# Nanobody contacts on a helical face of a Smg homolog

An exposed helical face that mixes greasy and acidic side chains poses a double problem: a binder must cover the nonpolar surface without stranding carboxylates away from water. The target here, a Protein Smg homolog from Gammaproteobacteria, presented such a face to a nanobody (VHH). All structures and binding outcomes were computed predictions, and none came from an assay.

Target sequence: MYTVEEYRKIDTAGQGFLMFLEQINVLDATTREMVIDRVMDLDAASISLEDLKWVVLMVLFNVPGKETAYAQMEDLIFDEVDGPLH

Starting nanobody: QVQLVESGGGSVQAGGSLRLSCAASGSIRSIESVGWYRQAPGKQRELVAAIRNNGIAFYADFVKGRFTISRDNAKNTVYLQMNSLKPEDTAVYYCKAKIELRGEPGTYYTYWGQGTQVTVSS

Backbone model:
């Protein structure tokens, strides 16, 4: 469950993405909370889904024992198959 | 065809500074993101810093405010300012970029530079 302030910064698409990452075991409850903390520390009113992907990557990089999750997340960011349309 | 070329590497004494550049050339529509990575002999390549097209920057914890990433969109160049350098910063530094080509709007490709050596002596 998100606080009001967290909900303002991470939109519905971002929340769904974090939920998806937990479902596939890229994130666990501890690393998910670390991601949210890092997002709240950013000096921005809100962040995009692409910004969130980079926050997840940096959190996983900094946690010992998360090398497999980090590699999965890096593949999601740099997937050569169709990037997001804008 | 896009090329990424790193420059600005070299040798410096501990406590010194270097500024690395990652220049992208070719038929580029936009650069979505650029990451700086480094690899020391016998170690895995590690992410150092990244910057997105909106200017938001991300840093590994070991940087501890010593490095600053920035971009100059007019020159398609991303910089890594490295201050307070330590011997453990010695590595080959690579840039990796997610780039949209002019002929393929909406499609992004990943490119790596060739790397630039940074050596920090005690």
């Amino acid at each position: 469950m998100y606080t009001v302030e967290e909900y303002r910064k991470i939109d519905t698409a971002g929340q769904g993405f974090l939920m998806f990452l937990e479902q596939i075991n890229v994130l666990d409850a501890t690393t998910r909370e670390m991601v949210i903390d890092r997002v709240m520390d950013l000096d921005a009113a809100s962040i995009s889904l692409e910004d969130l992907k980079w926050v997840v990557l940096m959190v996983l990089f900094n946690v010992p024992g998360k090398e497999t999750a980090y590699a999965q997340m890096e593949d999601l960011i740099f997937d050569e198959v169709d990037g997001p349309l804008h | 065809q896009v090329q990424l070329v790193e420059s600005g590497g070299g040798s410096v004494q501990a406590g010194g500074s270097l500024r690395l550049s990652c220049a992208a050339s070719g038929s580029i529509r936009s650069i979505e993101s650029v990451g700086w990575y480094r690899q020391a002999p016998g170690k895995q390549r590690e992410l150092v810093a990244a910057i997105r097209n909106n200017g938001i920057a991300f840093y590994a914890d070991f940087v501890k405010g010593r490095f600053t990433i920035s971009r100059d969109n007019a020159k398609n160049t991303v910089y890594l300012q490295m201050n307070s350098l330590k011997p453990e910063d010695t590595a080959v530094y690579y840039c990796k970029a997610k780039i949209e080509l002019r002929g393929e709007p909406g499609t992004y490709y990943t490119y790596w530079g060739q790397g630039t050596q940074v050596t920090v002596s005690s």

Numbering runs sequentially along each chain, without an antibody numbering scheme. Edits always refer to the binder. At the start, its CDR2 lay against target D51, W54 and M58, its framework met target F61, and its CDR3 reached target E74 and F78.

## Trial 1: R52T/I56L/F58M/K98F

R52T/I56L/F58M/K98F gave a poorer predicted binder than the starting design. In CDR2, R52 had formed a salt bridge with target D51, I56 had grazed that residue, and F58 had covered target W54, V55 and M58. In CDR3, K98 had hydrogen-bonded to the backbone of target I77. The variant could not be placed reliably, and no single edit could be blamed.

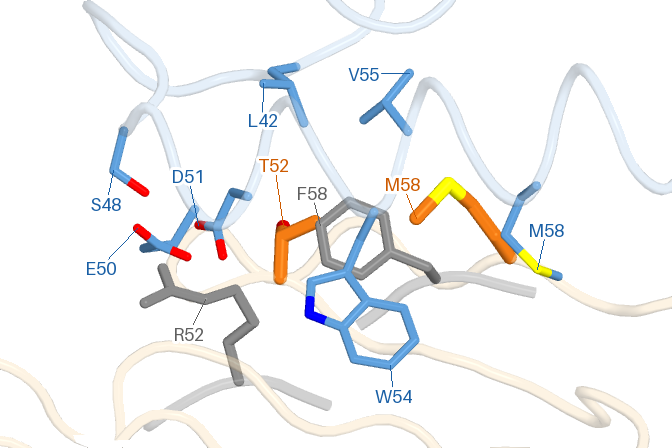
F58M and R52T near target D51, W54 and M58, with old side chains gray, new ones orange and target residues blue. Here and below, any dashes link polar atoms that lie close in one sampled model; a bond that most other predictions lack is treated as absent in the text.

## Trial 2: E32F/S33A/K96R/Y108N

With E32F/S33A/K96R/Y108N, the nanobody was a much poorer predicted binder. In CDR1, E32 had sat near the like charge of target E50, and S33 against target W54. In CDR3, K96 had paired with target E74, while Y108 had hardly reached the target. No dependable pose emerged to show which change mattered.

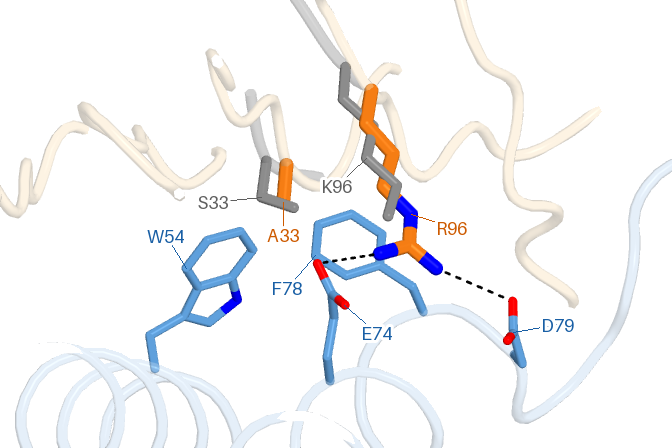
K96R and S33A with target W54, E74 and F78.

## Trial 3: A50L

A50L alone produced a much poorer predicted binder. The methyl group of this CDR2 alanine had rested on target W54. The variant had no reliable pose, but leucine's forked side chain may have fitted badly against the indole ring.

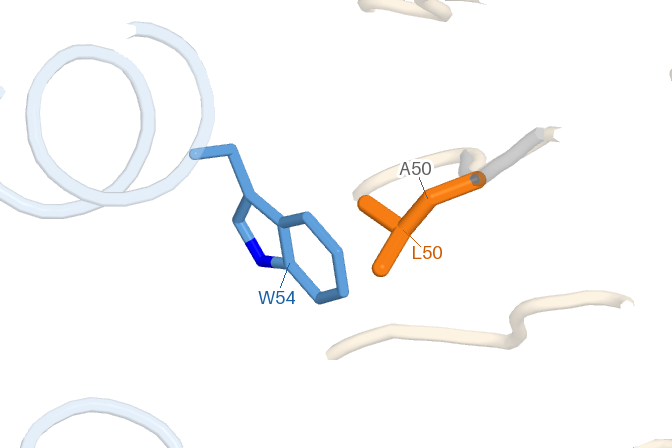
A50L laid onto the earlier design's pose, beside target W54.

## Trial 4: G106F

G106F left predicted binding about the same. Neither glycine nor phenylalanine made lasting target contact from this CDR3 position, so the added ring apparently found nothing to cover. The starting design was retained.

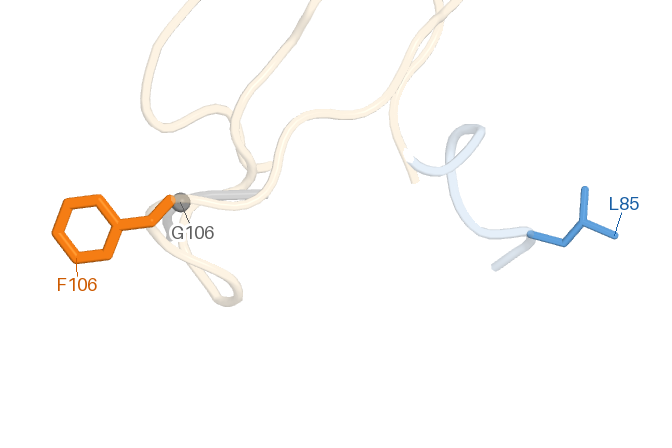
G106F with target L85.

## Trial 5: R52T/K96S

The R52T/K96S variant was a better predicted binder and became the best design so far. Binder T52 replaced the salt bridge to target D51 with a hydrogen bond and gave up contact with target W54. Binder S96 lost the salt bridge to target E74 and only brushed target F78.

Elsewhere, binder E32 and S33 gained contacts with target E50, while binder Y37 and K98 lost their hydrogen bonds to target E74 and I77. This exchange did not clearly explain the gain.

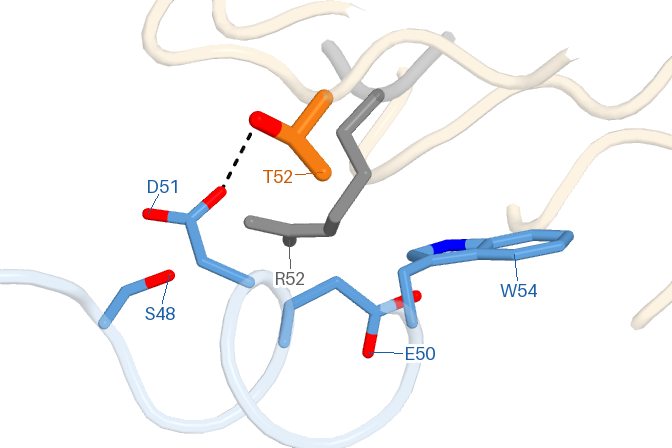
R52T with target S48, E50, D51 and W54.

## Trial 6: F58W/Y59D

F58W/Y59D made a much poorer predicted binder. Binder F58 had nestled among target L42, D51, W54, V55 and M58, which its CDR2 neighbor Y59 scarcely touched. The new pose was uncertain. A larger ring could have crowded the patch, or the added acid could have been unwelcome on an acidic target.

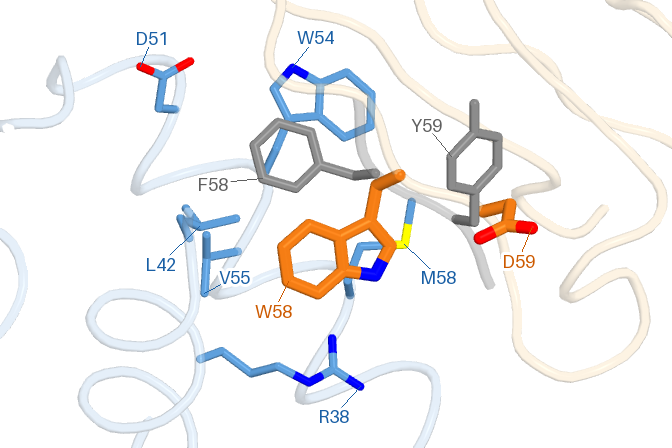
F58W and Y59D laid onto the earlier design's pose, near target R38, W54 and M58.

## Trial 7: S33R/K98R

S33R/K98R yielded a poorer predicted binder. Binder R33 traded serine's hydrogen bonds to target E50 and W54 for salt bridges with target E50 and E80, but approached the positive charge of target K53. Binder R98 kept the salt bridge that lysine had made with target E50. Meanwhile, binder T52 and N54 lost their hydrogen bonds to target D51, suggesting that the new ion pairs did not repay the disruption to CDR2.

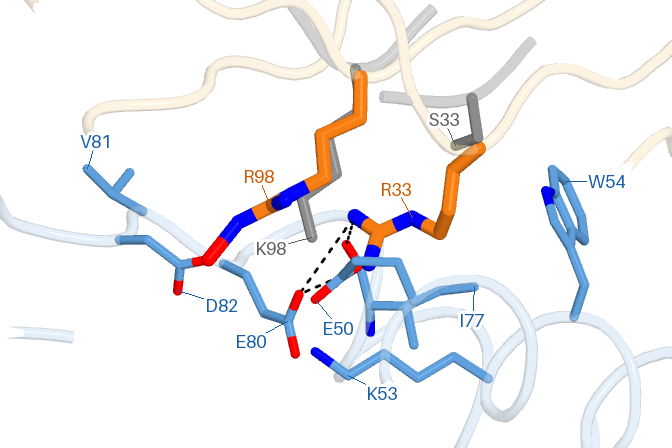
S33R and K98R with target E50, K53, W54 and E80.

## Trial 8: T52R

The reversion T52R gave a better predicted binder and was carried forward. Arginine restored the salt bridge to target D51 and the packing on target W54, plausibly because it offers both a charged tip and a long nonpolar stem. The pose shifted: binder E32 left the like charge of target E50 for target F78, and framework Y37 and L47 met target F61.

The best design so far now differed from the start only by K96S. Serine was therefore favored in this background, for reasons the contacts left unclear.

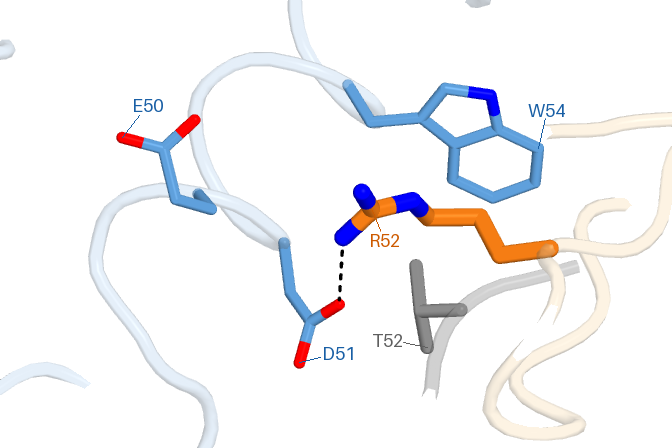
T52R with target E50, D51 and W54.

## Trial 9: R52Y/Y59E/Y108V/Y111M

A much poorer predicted binder resulted from R52Y/Y59E/Y108V/Y111M, with no trustworthy pose. Binder Y59 had only skimmed target R38, and Y108 and Y111 in CDR3 had no stable contacts. Tyrosine could not reproduce the salt bridge from binder R52 to target D51, a plausible cost that was not separated from the other edits.

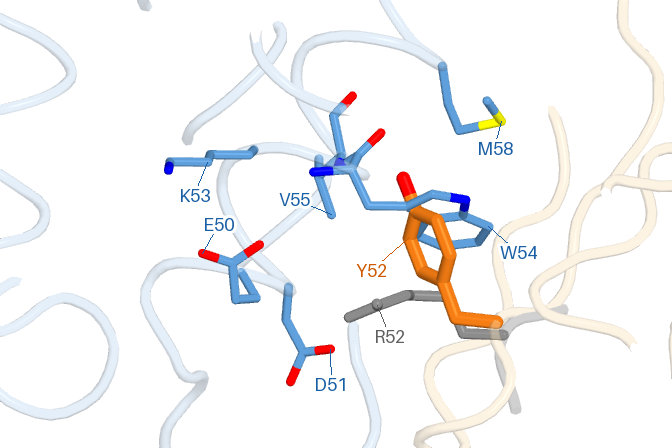
R52Y laid onto the earlier design's pose, near target E50, D51 and W54.

## Trial 10: F58I

F58I was about as good a predicted binder as the best design so far, and was not kept. Isoleucine still packed on target W54 and M58 but lost phenylalanine's contacts with target R38 and V59. An aromatic ring thus seemed unnecessary for covering the core of this patch.

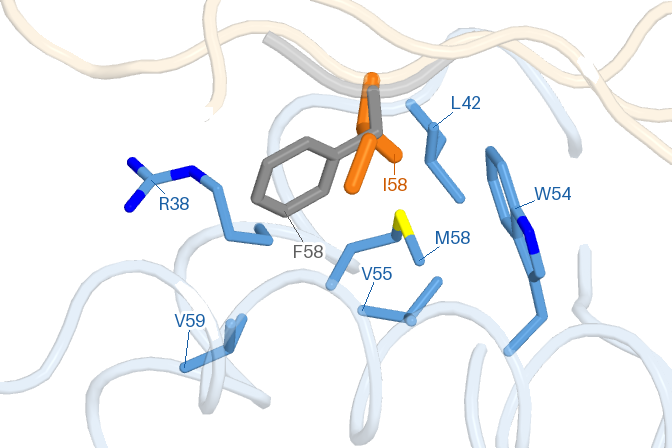
F58I with target R38, W54, M58 and V59.

## Trial 11: R52I/Y59E

R52I/Y59E was a much poorer predicted binder and could not be positioned with confidence. Isoleucine removed the charge that had paired with target D51, while glutamate replaced a tyrosine at the fringe of target R38. Because Y59E was also present in trial 9, the loss of arginine could not be singled out in either case.

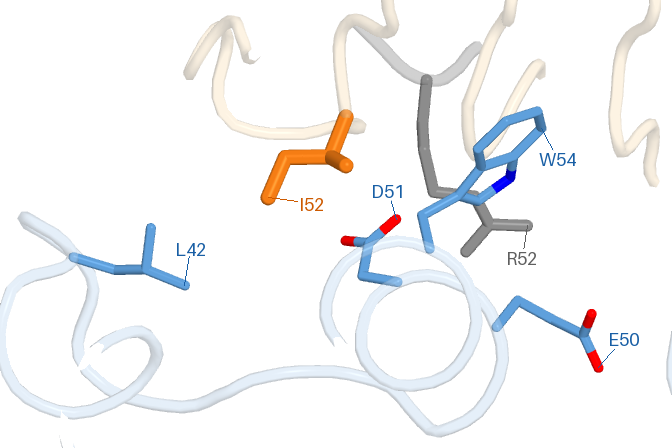
R52I with target E50, D51 and W54.

## Trial 12: Y109L

Predicted binding was essentially unchanged by Y109L, which was set aside. Neither side chain held a contact from this CDR3 position. Binder K98 gained some packing on target E74, without evident benefit.

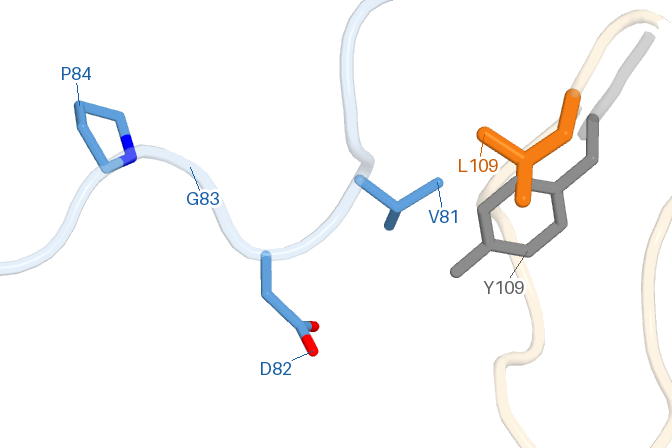
Y109L with target V81, D82, G83 and P84.

## Trial 13: F58V/Y111K

F58V/Y111K produced a much poorer predicted binder, whose pose was unresolved. Binder F58 had covered target R38, W54, M58 and V59, whereas binder Y111 had no persistent partner. Valine may have been too short to span the patch, although lysine could also have disturbed the base of CDR3.

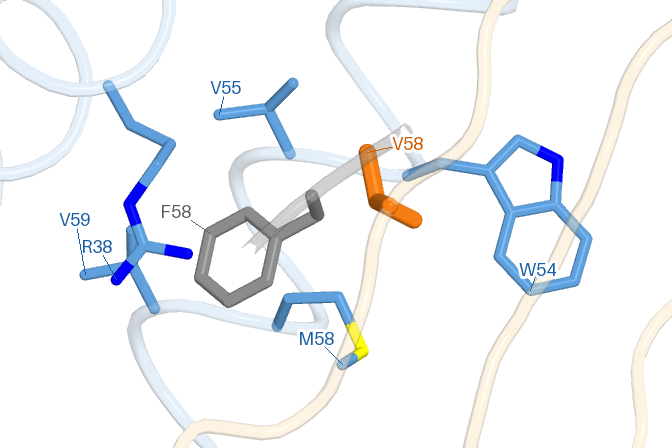
F58V with target R38, W54, M58 and V59.

## Trial 14: A50V/Y59M

With A50V/Y59M, the design was a much poorer predicted binder. Binder V50 still touched target W54, and binder M59 grazed target M58 where tyrosine had grazed target R38. The pose moved, and framework L47 gained packing on target W54 and L57 but lost a backbone hydrogen bond to target N62. Binder E32 and Y37 also parted from target F78 and F61. As with leucine, branching at binder position 50 may have fitted badly, though Y59M could have contributed.

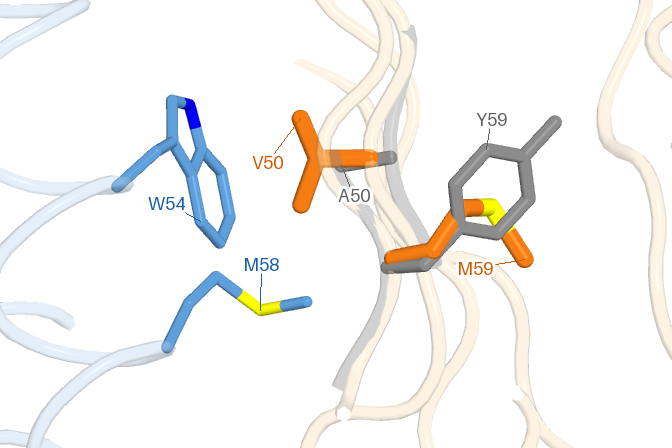
A50V and Y59M near target W54 and M58, with the old binder laid onto the new pose.

## Trial 15: A50M/F58I/S96K/K98Y

A50M/F58I/S96K/K98Y gave a much better predicted binder and became the best design so far. In a shifted pose, binder M50 lay on target W54, perhaps because an unbranched, flexible chain could adapt to the ring. Binder I58 covered target L42, W54, V55 and M58.

In CDR3, serine at position 96 had made no lasting contact, whereas the restored lysine formed a salt bridge with target E74 and a hydrogen bond with target Y70. Binder K98 had paired with target E74 and touched target F78. Its replacement, Y98, packed on both, reached target W54 and L85, and hydrogen-bonded to target Y70 and E74.

Binder E32 also gained contact with target W54, framework R45 with target F61, and the Y59 backbone with target R38. Lysine at 96 may have taken over charge pairing while tyrosine covered the nonpolar surface, but the gain belonged to the edits as a group.

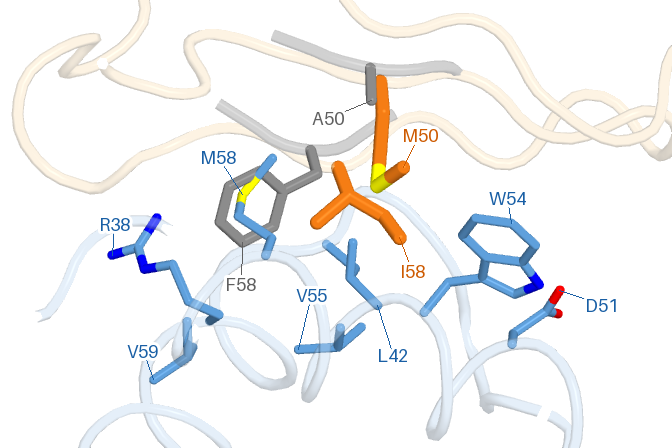
F58I and A50M with target L42, W54, V55 and M58.

## Trial 16: E32M/Y59E/G106W/Y108W

The E32M/Y59E/G106W/Y108W variant was a much poorer predicted binder. Binder E32 had packed on target W54 and F78, and the Y59 backbone had hydrogen-bonded to target R38. Binder G106 had skirted target D82 and G83, while Y108 had touched target F78 and shared a main-chain hydrogen bond with target H86. The tryptophans may have crowded this loop contact, but without a credible pose the cause remained open.

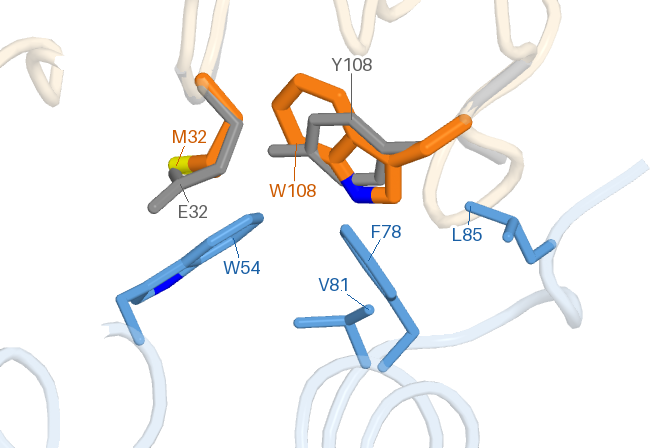
Y108W and E32M laid onto the earlier design's pose, near target W54, F78 and L85.

## Trial 17: N54D

N54D alone made a much poorer predicted binder, with no reliable placement. This CDR2 asparagine had hydrogen-bonded to target D51. Aspartate has nearly the same shape but swaps a hydrogen-bond donor for a negative charge, so it probably turned an attraction into repulsion.

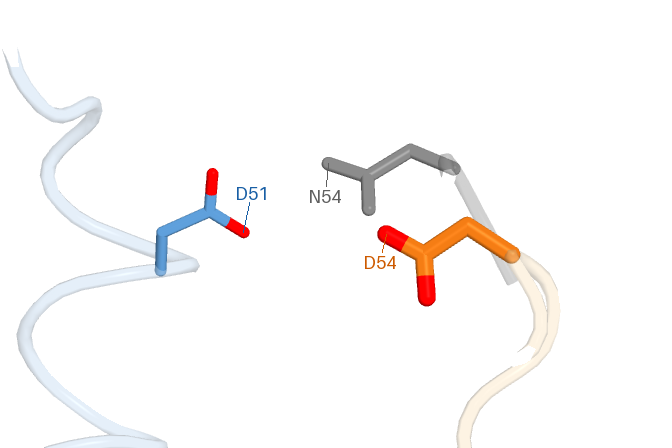
N54D with target D51.

## The resulting design

The trial 15 design was the best overall, a much better predicted binder than the start, with a confidently modelled interface. Because positions 52 and 96 had reverted, its net edits were A50M/F58I/K98Y.

Final nanobody: QVQLVESGGGSVQAGGSLRLSCAASGSIRSIESVGWYRQAPGKQRELVAMIRNNGIAIYADFVKGRFTISRDNAKNTVYLQMNSLKPEDTAVYYCKAYIELRGEPGTYYTYWGQGTQVTVSS

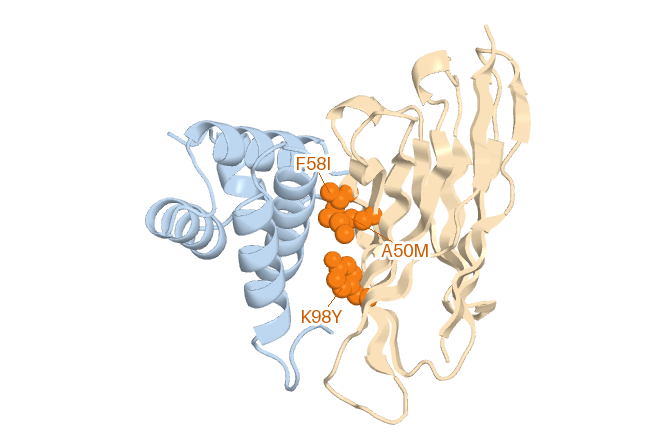
The whole final complex, with the target pale blue, the binder pale orange and side chains that differ from the start as orange spheres.

## What the predictions favored

The predictions favored a binder that surrounded target W54 with well-fitted side chains. These included unbranched methionine at binder position 50, isoleucine at 58 (where phenylalanine had served about equally in an earlier background), and tyrosine at 98, which also reached target F78 and L85. Framework Y37, R45 and L47 covered target F61, and CDR3 residues 107 to 110 lay along target L85 and H86.

The target's acids were best met by cations and hydrogen-bond donors. Target D51 took arginine at binder position 52 and asparagine at 54, the two preferences best supported by single edits. Target Y70 and E74 took binder K96 with Y98, although serine at 96 had been preferred before the accompanying edits were made.

The clearest things to avoid were aspartate at binder position 54 and leucine at 50. Valine at 50, tryptophan or valine at 58, and every replacement of Y59 also fared badly, but only in combinations. Extra arginines at 33 and 98 lowered predicted binding despite forming salt bridges, and hydrophobic swaps at positions out of contact with the target brought no gain.